# Side-chain edits in a nanobody designed against a SnoaL-like protein

Target, a SnoaL-like protein from Promicromonosporaceae: MTTTRLSAHDLIDGWGRLWNGELGLAPWLVTDDFTIRFGNPALAADADALRGPEALAEFIGAFRAGRDGLRYATTVERSGPGHAVCVWRADDDAAGVRVGGIDVFDLGDDGRAAHVWSVTAGRPLA

Starting nanobody, numbered sequentially rather than by an antibody scheme: EVQLVESGGGVVQPGGSLRLSCVASRIPVSLSIMAWYRQTPGNQRDWLATIFRKGTTYYADSVKGRFTVSRDNAKNTVYLQMNSLRPEDTALYYCRDETYNYWGQGTLVTVSS

Here is the predicted structure of the unmutated complex.
């Protein structure tokens, strides 16, 4: 079996595409035992029990229902051994939404995300 | 070890259709998350479509509405139906088992007049 290590840049780029609705990318980006923790209470109740790429795709799909105009963009990225960080923004002009946040990625051996801490801010940070 | 064999590639005119097949050995496709990717020379592989274990499907924005992934568990085969093909769909198409990280060898699709 040949395994190609996922770069932090490709992970963060794919993460943006995932949150923008390309939900089938989840298995490429996250480990089978993936978990996520949100600082945003509106997301936390459903997300704390989430495990793996299929559950992540379902979660994001449900979140995006009724938010068709919401678009994510990565504005800053950083990485090092076993971790990556992105600063992101999300906008929905029709709904008047302009928020930001920071995601911290704890990486598995092949560069996929094993865990993410996600903090949402009430405004773009970059 | 899992073997994935793609077939069904070929030359087709713009606006045409092709159906790709991916036959899996040793692992039932129903127990895996299966996906299709494509690659052009000098570029990274680009994700197209995924079928999850429960049968739920998702597509890249670039192919949504034109491509359909499906699965026949009895034949242990995953399909990619490609409609309304464009010259920019010309690529080597790969089947992947996302659960066990196996790739097929690819099948070439050329869209040209």

Every structure and binding outcome described here is computed rather than measured.

## 1. Candidate F52R + Y102F

F52R with Y102F likely makes a far poorer binder than the template, meaning the best design so far, here the starting nanobody. Binder Phe52, in CDR2, lies against target Pro27, Glu54 and Ala57, whereas Tyr102 in CDR3 has no consistent contact. The candidate cannot be placed reliably on the target. Losing the ring at position 52 is the more plausible cause, although the edits are not separated.

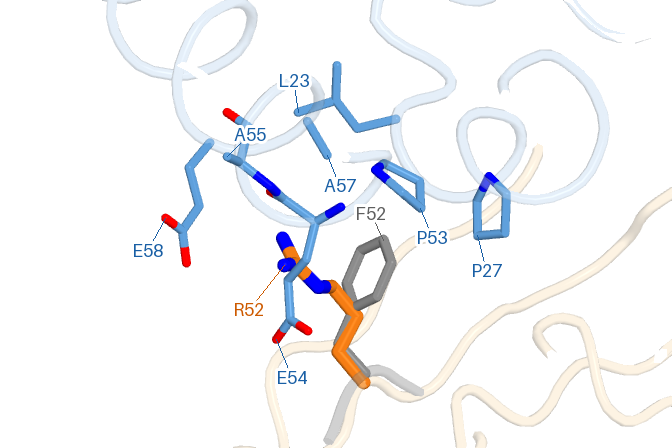
F52R overlaid on the template's pose near target Pro27, Glu54 and Ala57, with the old side chain gray, the new one orange and target residues blue. These views use one predicted model apiece and draw its polar contacts as dashes; the text goes by what most predictions agree on, which may be fewer bonds.

## 2. Candidate F52L + T99F

The modeling suggests that F52L with T99F greatly loosens binding relative to the template. Leucine keeps binder position 52 hydrophobic but lacks a flat face to lay against target Pro27. In CDR3, a bulky ring replaces Thr99, which only grazes target Asp32. No dependable pose emerges, and either edit could be responsible.

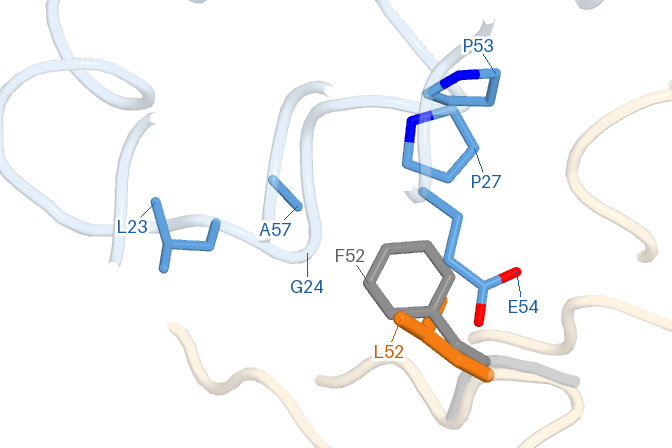
F52L overlaid on the template's pose, beside target Pro27, Glu54 and Ala57.

## 3. Candidate I33L

Introducing I33L brings a steep decline in predicted binding. Binder Ile33, in CDR1, rests on target Pro27, while the leucine variant finds no convincing placement. The two side chains share size and hydrophobicity but branch at different carbons, so the position appears sensitive to shape.

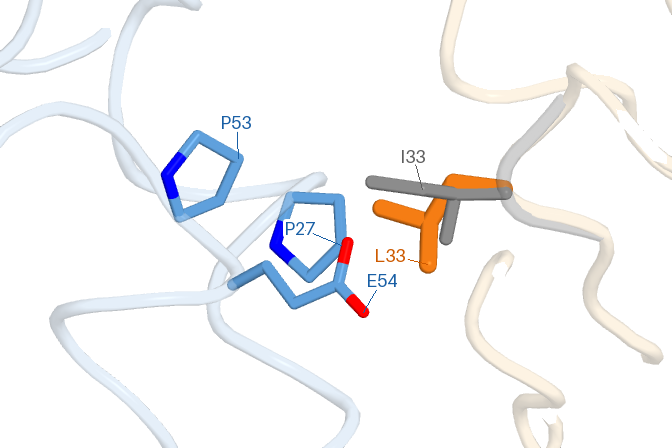
I33L overlaid on the template's pose, with target Pro27, Pro53 and Glu54.

## 4. Candidate R96V + E98A

The complex between the target and the R96V, E98A variant is predicted to be tighter than the template's. In CDR3, Val96 gives up the contact that arginine makes with target Trp28. Binder Ala98 keeps the glutamate's packing against target Pro27 and adds a backbone hydrogen bond to target Arg5, which binder Asn101 now also touches.

A small neutral residue may sit beside proline more comfortably than a carboxylate, which prefers water, but neither edit can be credited alone. Both enter the template.

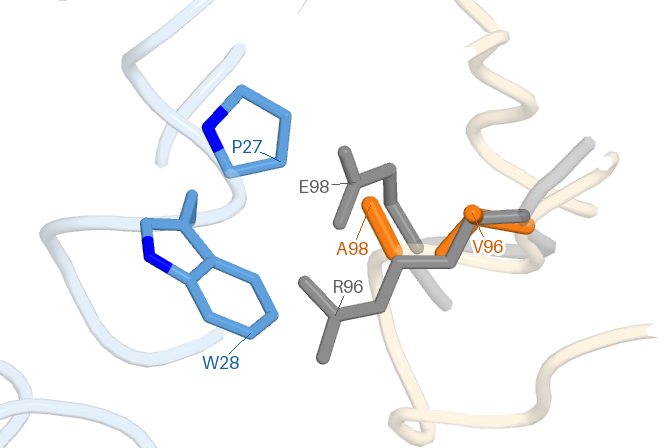
E98A and R96V beside target Pro27 and Trp28.

## 5. Candidate R53L

Against the target, the R53L variant is predicted to perform worse than the template. Binder Arg53, in CDR2, forms a salt bridge with target Glu54 in the starting design but only brushes it in the current template, as does leucine. Direct contacts therefore do not explain the decline. A positive charge may help at longer range near this acidic residue.

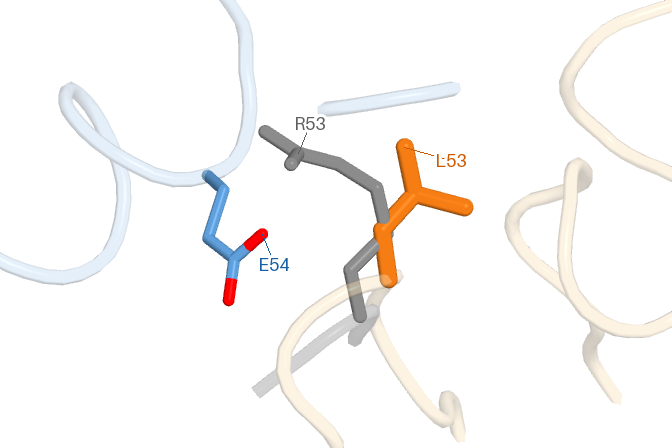
R53L next to target Glu54.

## 6. Candidate Y58D

For Y58D, the likely outcome is a much looser binder than the template. Binder Tyr58, in CDR2, covers target Leu23, Gly24 and Ala57, and with aspartate there is no reliable pose. A short, charged side chain is presumably a poor substitute for a broad ring on this largely nonpolar patch.

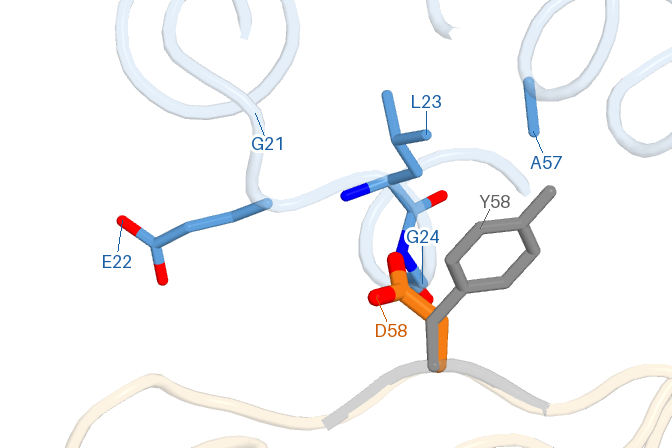
Y58D overlaid on the template's pose, near target Leu23, Gly24 and Ala57.

## 7. Candidate T99N

T99N likely makes a poorer binder than the template. In CDR3, Thr99 skims target Arg5, Asp32 and Arg112, whereas asparagine forms a hydrogen bond with Asp32. Binder Tyr37, Val96 and Ala98 also gain contact with target Trp28.

However, binder Trp103 leaves Trp28, and target Arg5 loses both the backbone hydrogen bond with binder Ala98 and the packing of binder Asn101. The rearrangement seems to cost more than the new hydrogen bond returns.

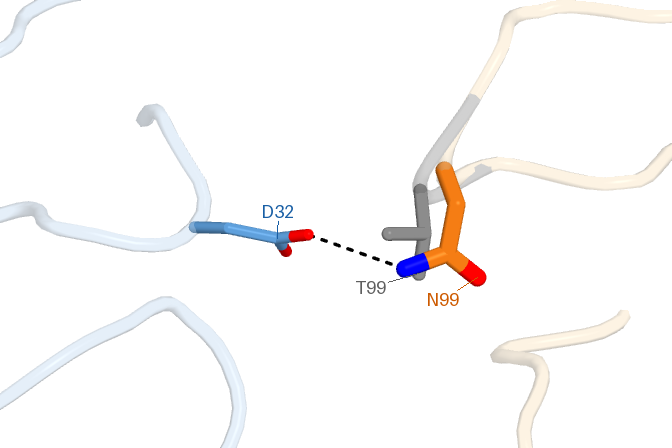
T99N next to target Asp32.

## 8. Candidate V29I

The modeled complex suggests that V29I tightens binding relative to the template. Neither valine nor isoleucine at this CDR1 position holds a lasting contact with the target, but nearby binder Ile33 now reaches target Pro53 as well as Pro27. The extra carbon may act indirectly, by adjusting how the loop sits. V29I joins R96V and E98A in the template.

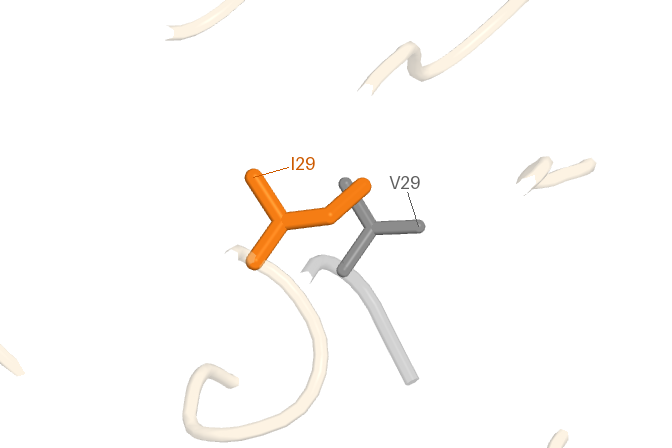
V29I, with no target residue near enough to be drawn.

## 9. Candidate T50H + Y58N

Introducing T50H and Y58N produces a large decline in predicted binding. In the template's CDR2, Thr50 sits against target Gly24 and hydrogen-bonds to its backbone, while Tyr58 covers target Leu23 and Gly24. The candidate docks differently, with His50 on target Leu23 and Asn58 on target Gly61.

Glycine leaves its backbone accessible to a small hydroxyl-bearing residue, and histidine may be too large for that approach. The loss of the tyrosine ring could matter just as much.

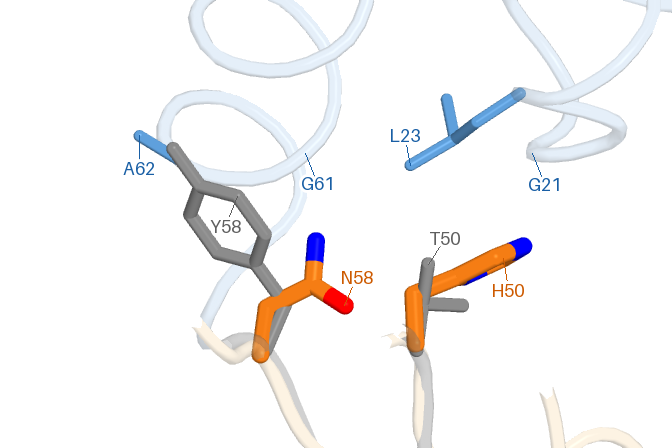
Y58N and T50H, with the old binder overlaid on the new pose near target Leu23 and Gly61.

## 10. Candidate Y58F + V96I

The complex with the Y58F, V96I variant is predicted to be far less tight than the template's. Phenylalanine removes only the hydroxyl from the binder ring lying over target Leu23 and Gly24. Isoleucine enlarges binder Val96, which in this template touches target Trp28. Both edits are conservative, yet the candidate's placement is uncertain, and the contacts do not reveal why.

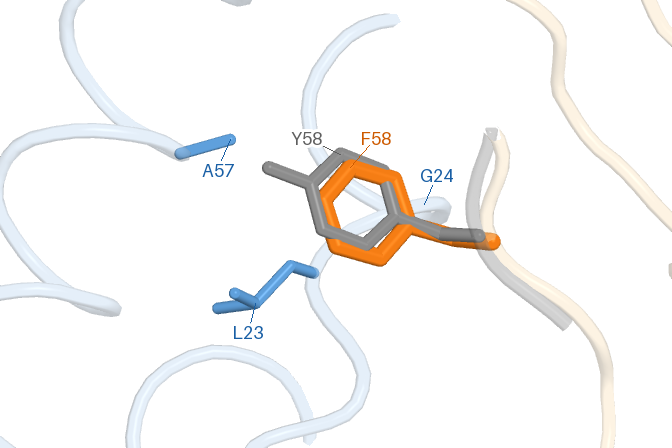
Y58F beside target Leu23, Gly24 and Ala57.

## 11. Candidate F52L + K54R

Against the target, the F52L, K54R variant is expected to perform far worse than the template. Binder position 52 again loses the ring that meets target Pro27, Glu54 and Ala57. Lys54, also in CDR2, lies along target Glu54 and forms a salt bridge with target Glu58. Arginine preserves the charge but spreads it over a wider, planar group. Without a trustworthy pose, the two effects cannot be disentangled.

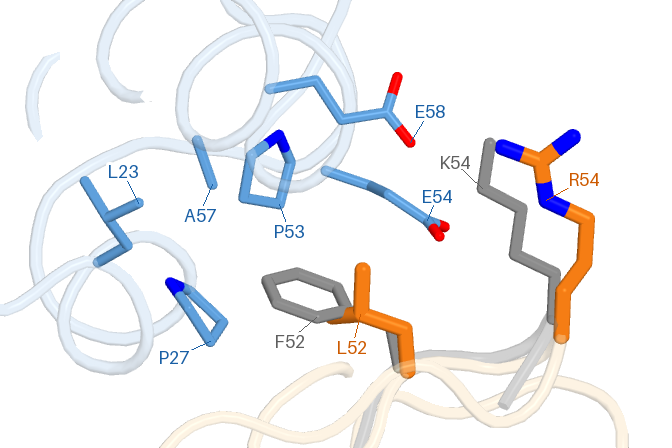
F52L and K54R overlaid on the template's pose, near target Pro27, Glu54 and Glu58.

## 12. Candidate Y58R

Y58R likely yields a much looser binder than the template. Arginine replaces the binder ring covering target Leu23 and Gly24, and no clear binding mode remains. Since aspartate fares similarly, the sign of the charge is probably not the issue. This patch appears to prefer an uncharged side chain shaped like tyrosine.

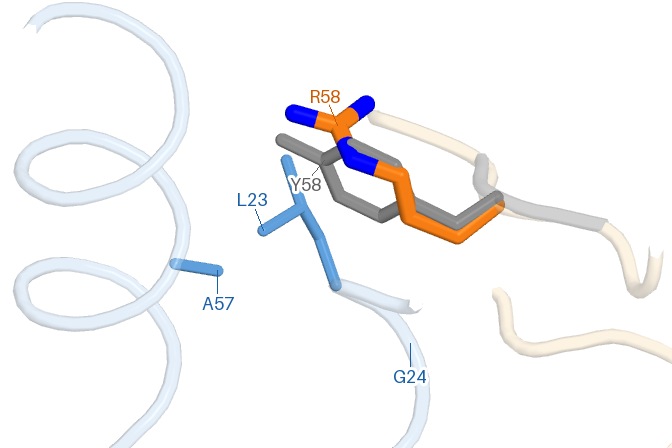
Y58R overlaid on the template's pose, with target Leu23, Gly24 and Ala57.

## 13. Candidate I29L + F52L

I29L with F52L likely makes a far poorer binder than the template. Binder Ile29 has no stable target contact, whereas Phe52 spans target Pro27, Glu54 and Ala57. Like the earlier F52L candidates, this one cannot be docked with confidence. The recurrence with different partners points toward the missing ring, although an effect of Leu29 on CDR1 is not excluded.

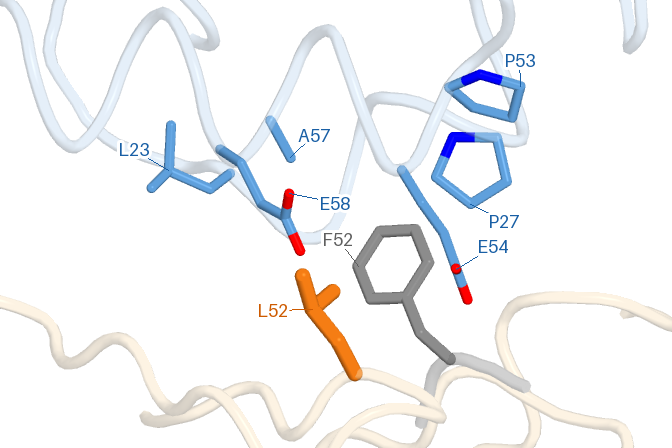
F52L among target Pro27, Pro53, Glu54 and Ala57.

## 14. Candidate Y58F + N101D

The modeling suggests that Y58F with N101D sharply loosens binding relative to the template. Binder Asn101, in CDR3, lies against target Arg5 and Trp28. Aspartate could in principle pair with the arginine, but it would also put a charge beside the indole. No reliable pose is available to settle this. A second poor result with Y58F hints that the binder's tyrosine hydroxyl matters, though that edit is not tested alone.

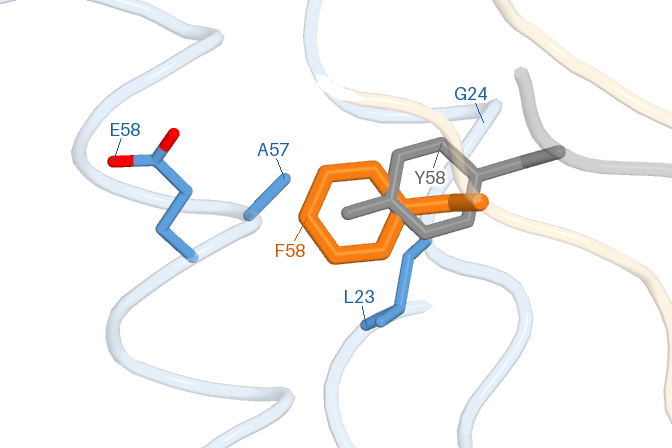
Y58F near target Leu23, Gly24, Ala57 and Glu58.

## 15. Candidate F52Y + Y58A

Introducing F52Y and Y58A causes a large fall in predicted binding. Alanine strips away the binder ring over target Leu23 and Gly24, while tyrosine adds a hydroxyl to the ring facing target Pro27, Glu54 and Ala57. The candidate has no well-defined placement. Earlier edits at position 58 suggest that Y58A could suffice, so tolerance of Tyr52 remains unknown.

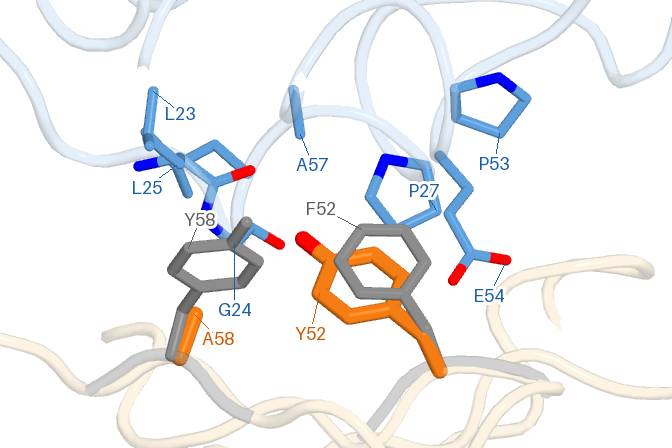
F52Y and Y58A overlaid on the template's pose, near target Leu23, Gly24, Pro27 and Ala57.

## 16. Candidate I33Y + V96R

The complex with the I33Y, V96R variant is predicted to be far tighter than the template's. Binder Tyr33 retains isoleucine's contacts with target Pro27 and Pro53 and extends to target Glu54. Binder Arg96, a return to the starting residue, meets target Trp28 as valine does.

Elsewhere, binder Ala35 and Thr50 gain contact with target Trp28, and binder Phe52 with target Gly24. Binder Ala98 leaves target Pro27, and binder Trp103 leaves target Trp28. Aromatic rings pack well against proline, and arginine can lie across an indole, so either edit or both may contribute. Both enter the template.

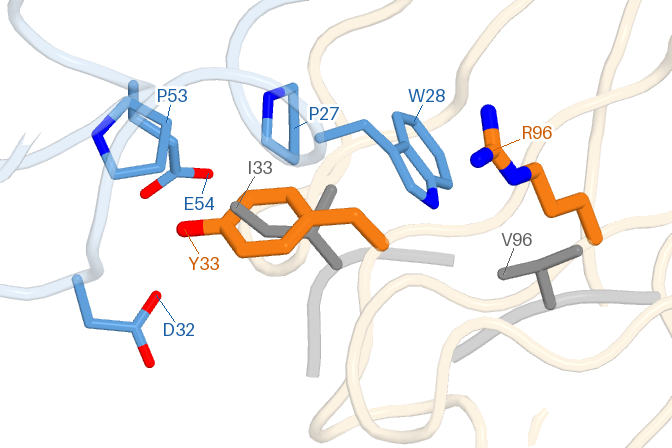
I33Y and V96R with target Pro27, Trp28, Pro53 and Glu54.

## 17. Candidate Y33I + K54R

Against the target, the Y33I, K54R variant is predicted to perform far worse than the template. The binder loses the ring spanning target Pro27, Pro53 and Glu54. It also loses Lys54, which here touches target Glu54 and makes a backbone hydrogen bond to it. No credible pose results. Because earlier templates dock with Ile33, K54R may share responsibility, but neither edit is isolated.

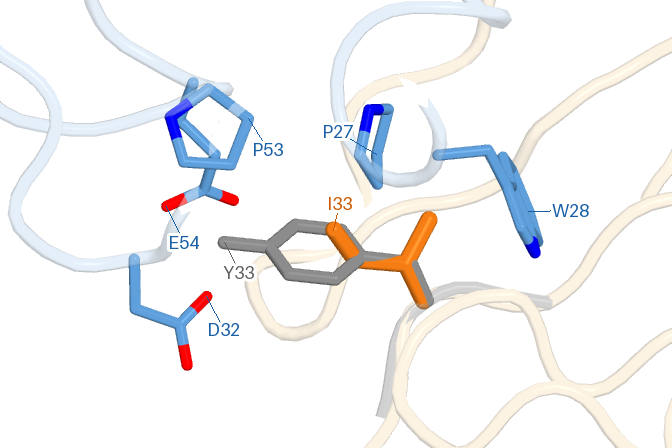
Y33I overlaid on the template's pose, near target Pro27, Pro53 and Glu54.

## The resulting design and what the predictions favor

Candidate 16 is the best design overall and is predicted to bind far better than the starting nanobody, with a confidently modeled interface. It carries V29I, I33Y and E98A, position 96 having returned to arginine.

Its sequence: EVQLVESGGGVVQPGGSLRLSCVASRIPISLSYMAWYRQTPGNQRDWLATIFRKGTTYYADSVKGRFTVSRDNAKNTVYLQMNSLRPEDTALYYCRDATYNYWGQGTLVTVSS

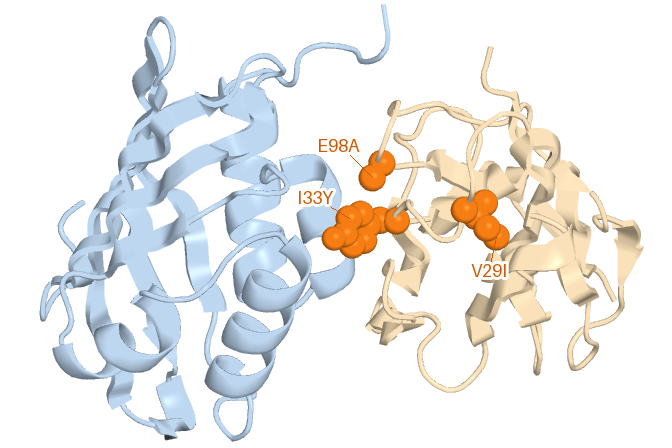
The whole final complex, with the target pale blue, the binder pale orange and the side chains changed by V29I, I33Y and E98A as orange spheres.

The predictions favor a binder that lays aromatic rings over the target's helical surface: Tyr33 on target Pro27, Pro53 and Glu54, Phe52 between target Gly24, Pro27, Glu54 and Ala57, and Tyr58 on target Leu23, Gly24 and Ala57. Framework Trp47, never edited, covers target Glu22, Gly24 and Leu25, while the small binder Thr50 hydrogen-bonds to the backbone of Gly24.

Around target Trp28, the favored design combines small side chains at binder positions 35 and 98 with Arg96 and hydrogen bonds from Asp97 and Asn101. Basic residues in CDR2 appear to suit the acidic surroundings, with binder Arg53 finally pairing with target Asp32 and binder Lys54 meeting target Glu54. Isoleucine is preferred to valine at binder position 29, probably for loop support.

The predictions disfavor a charge at binder position 58, leucine at 33 or 53, and asparagine at 99. On the weaker evidence of paired edits, they also argue against replacing Phe52, Thr50 or Lys54, or removing the hydroxyl of Tyr58.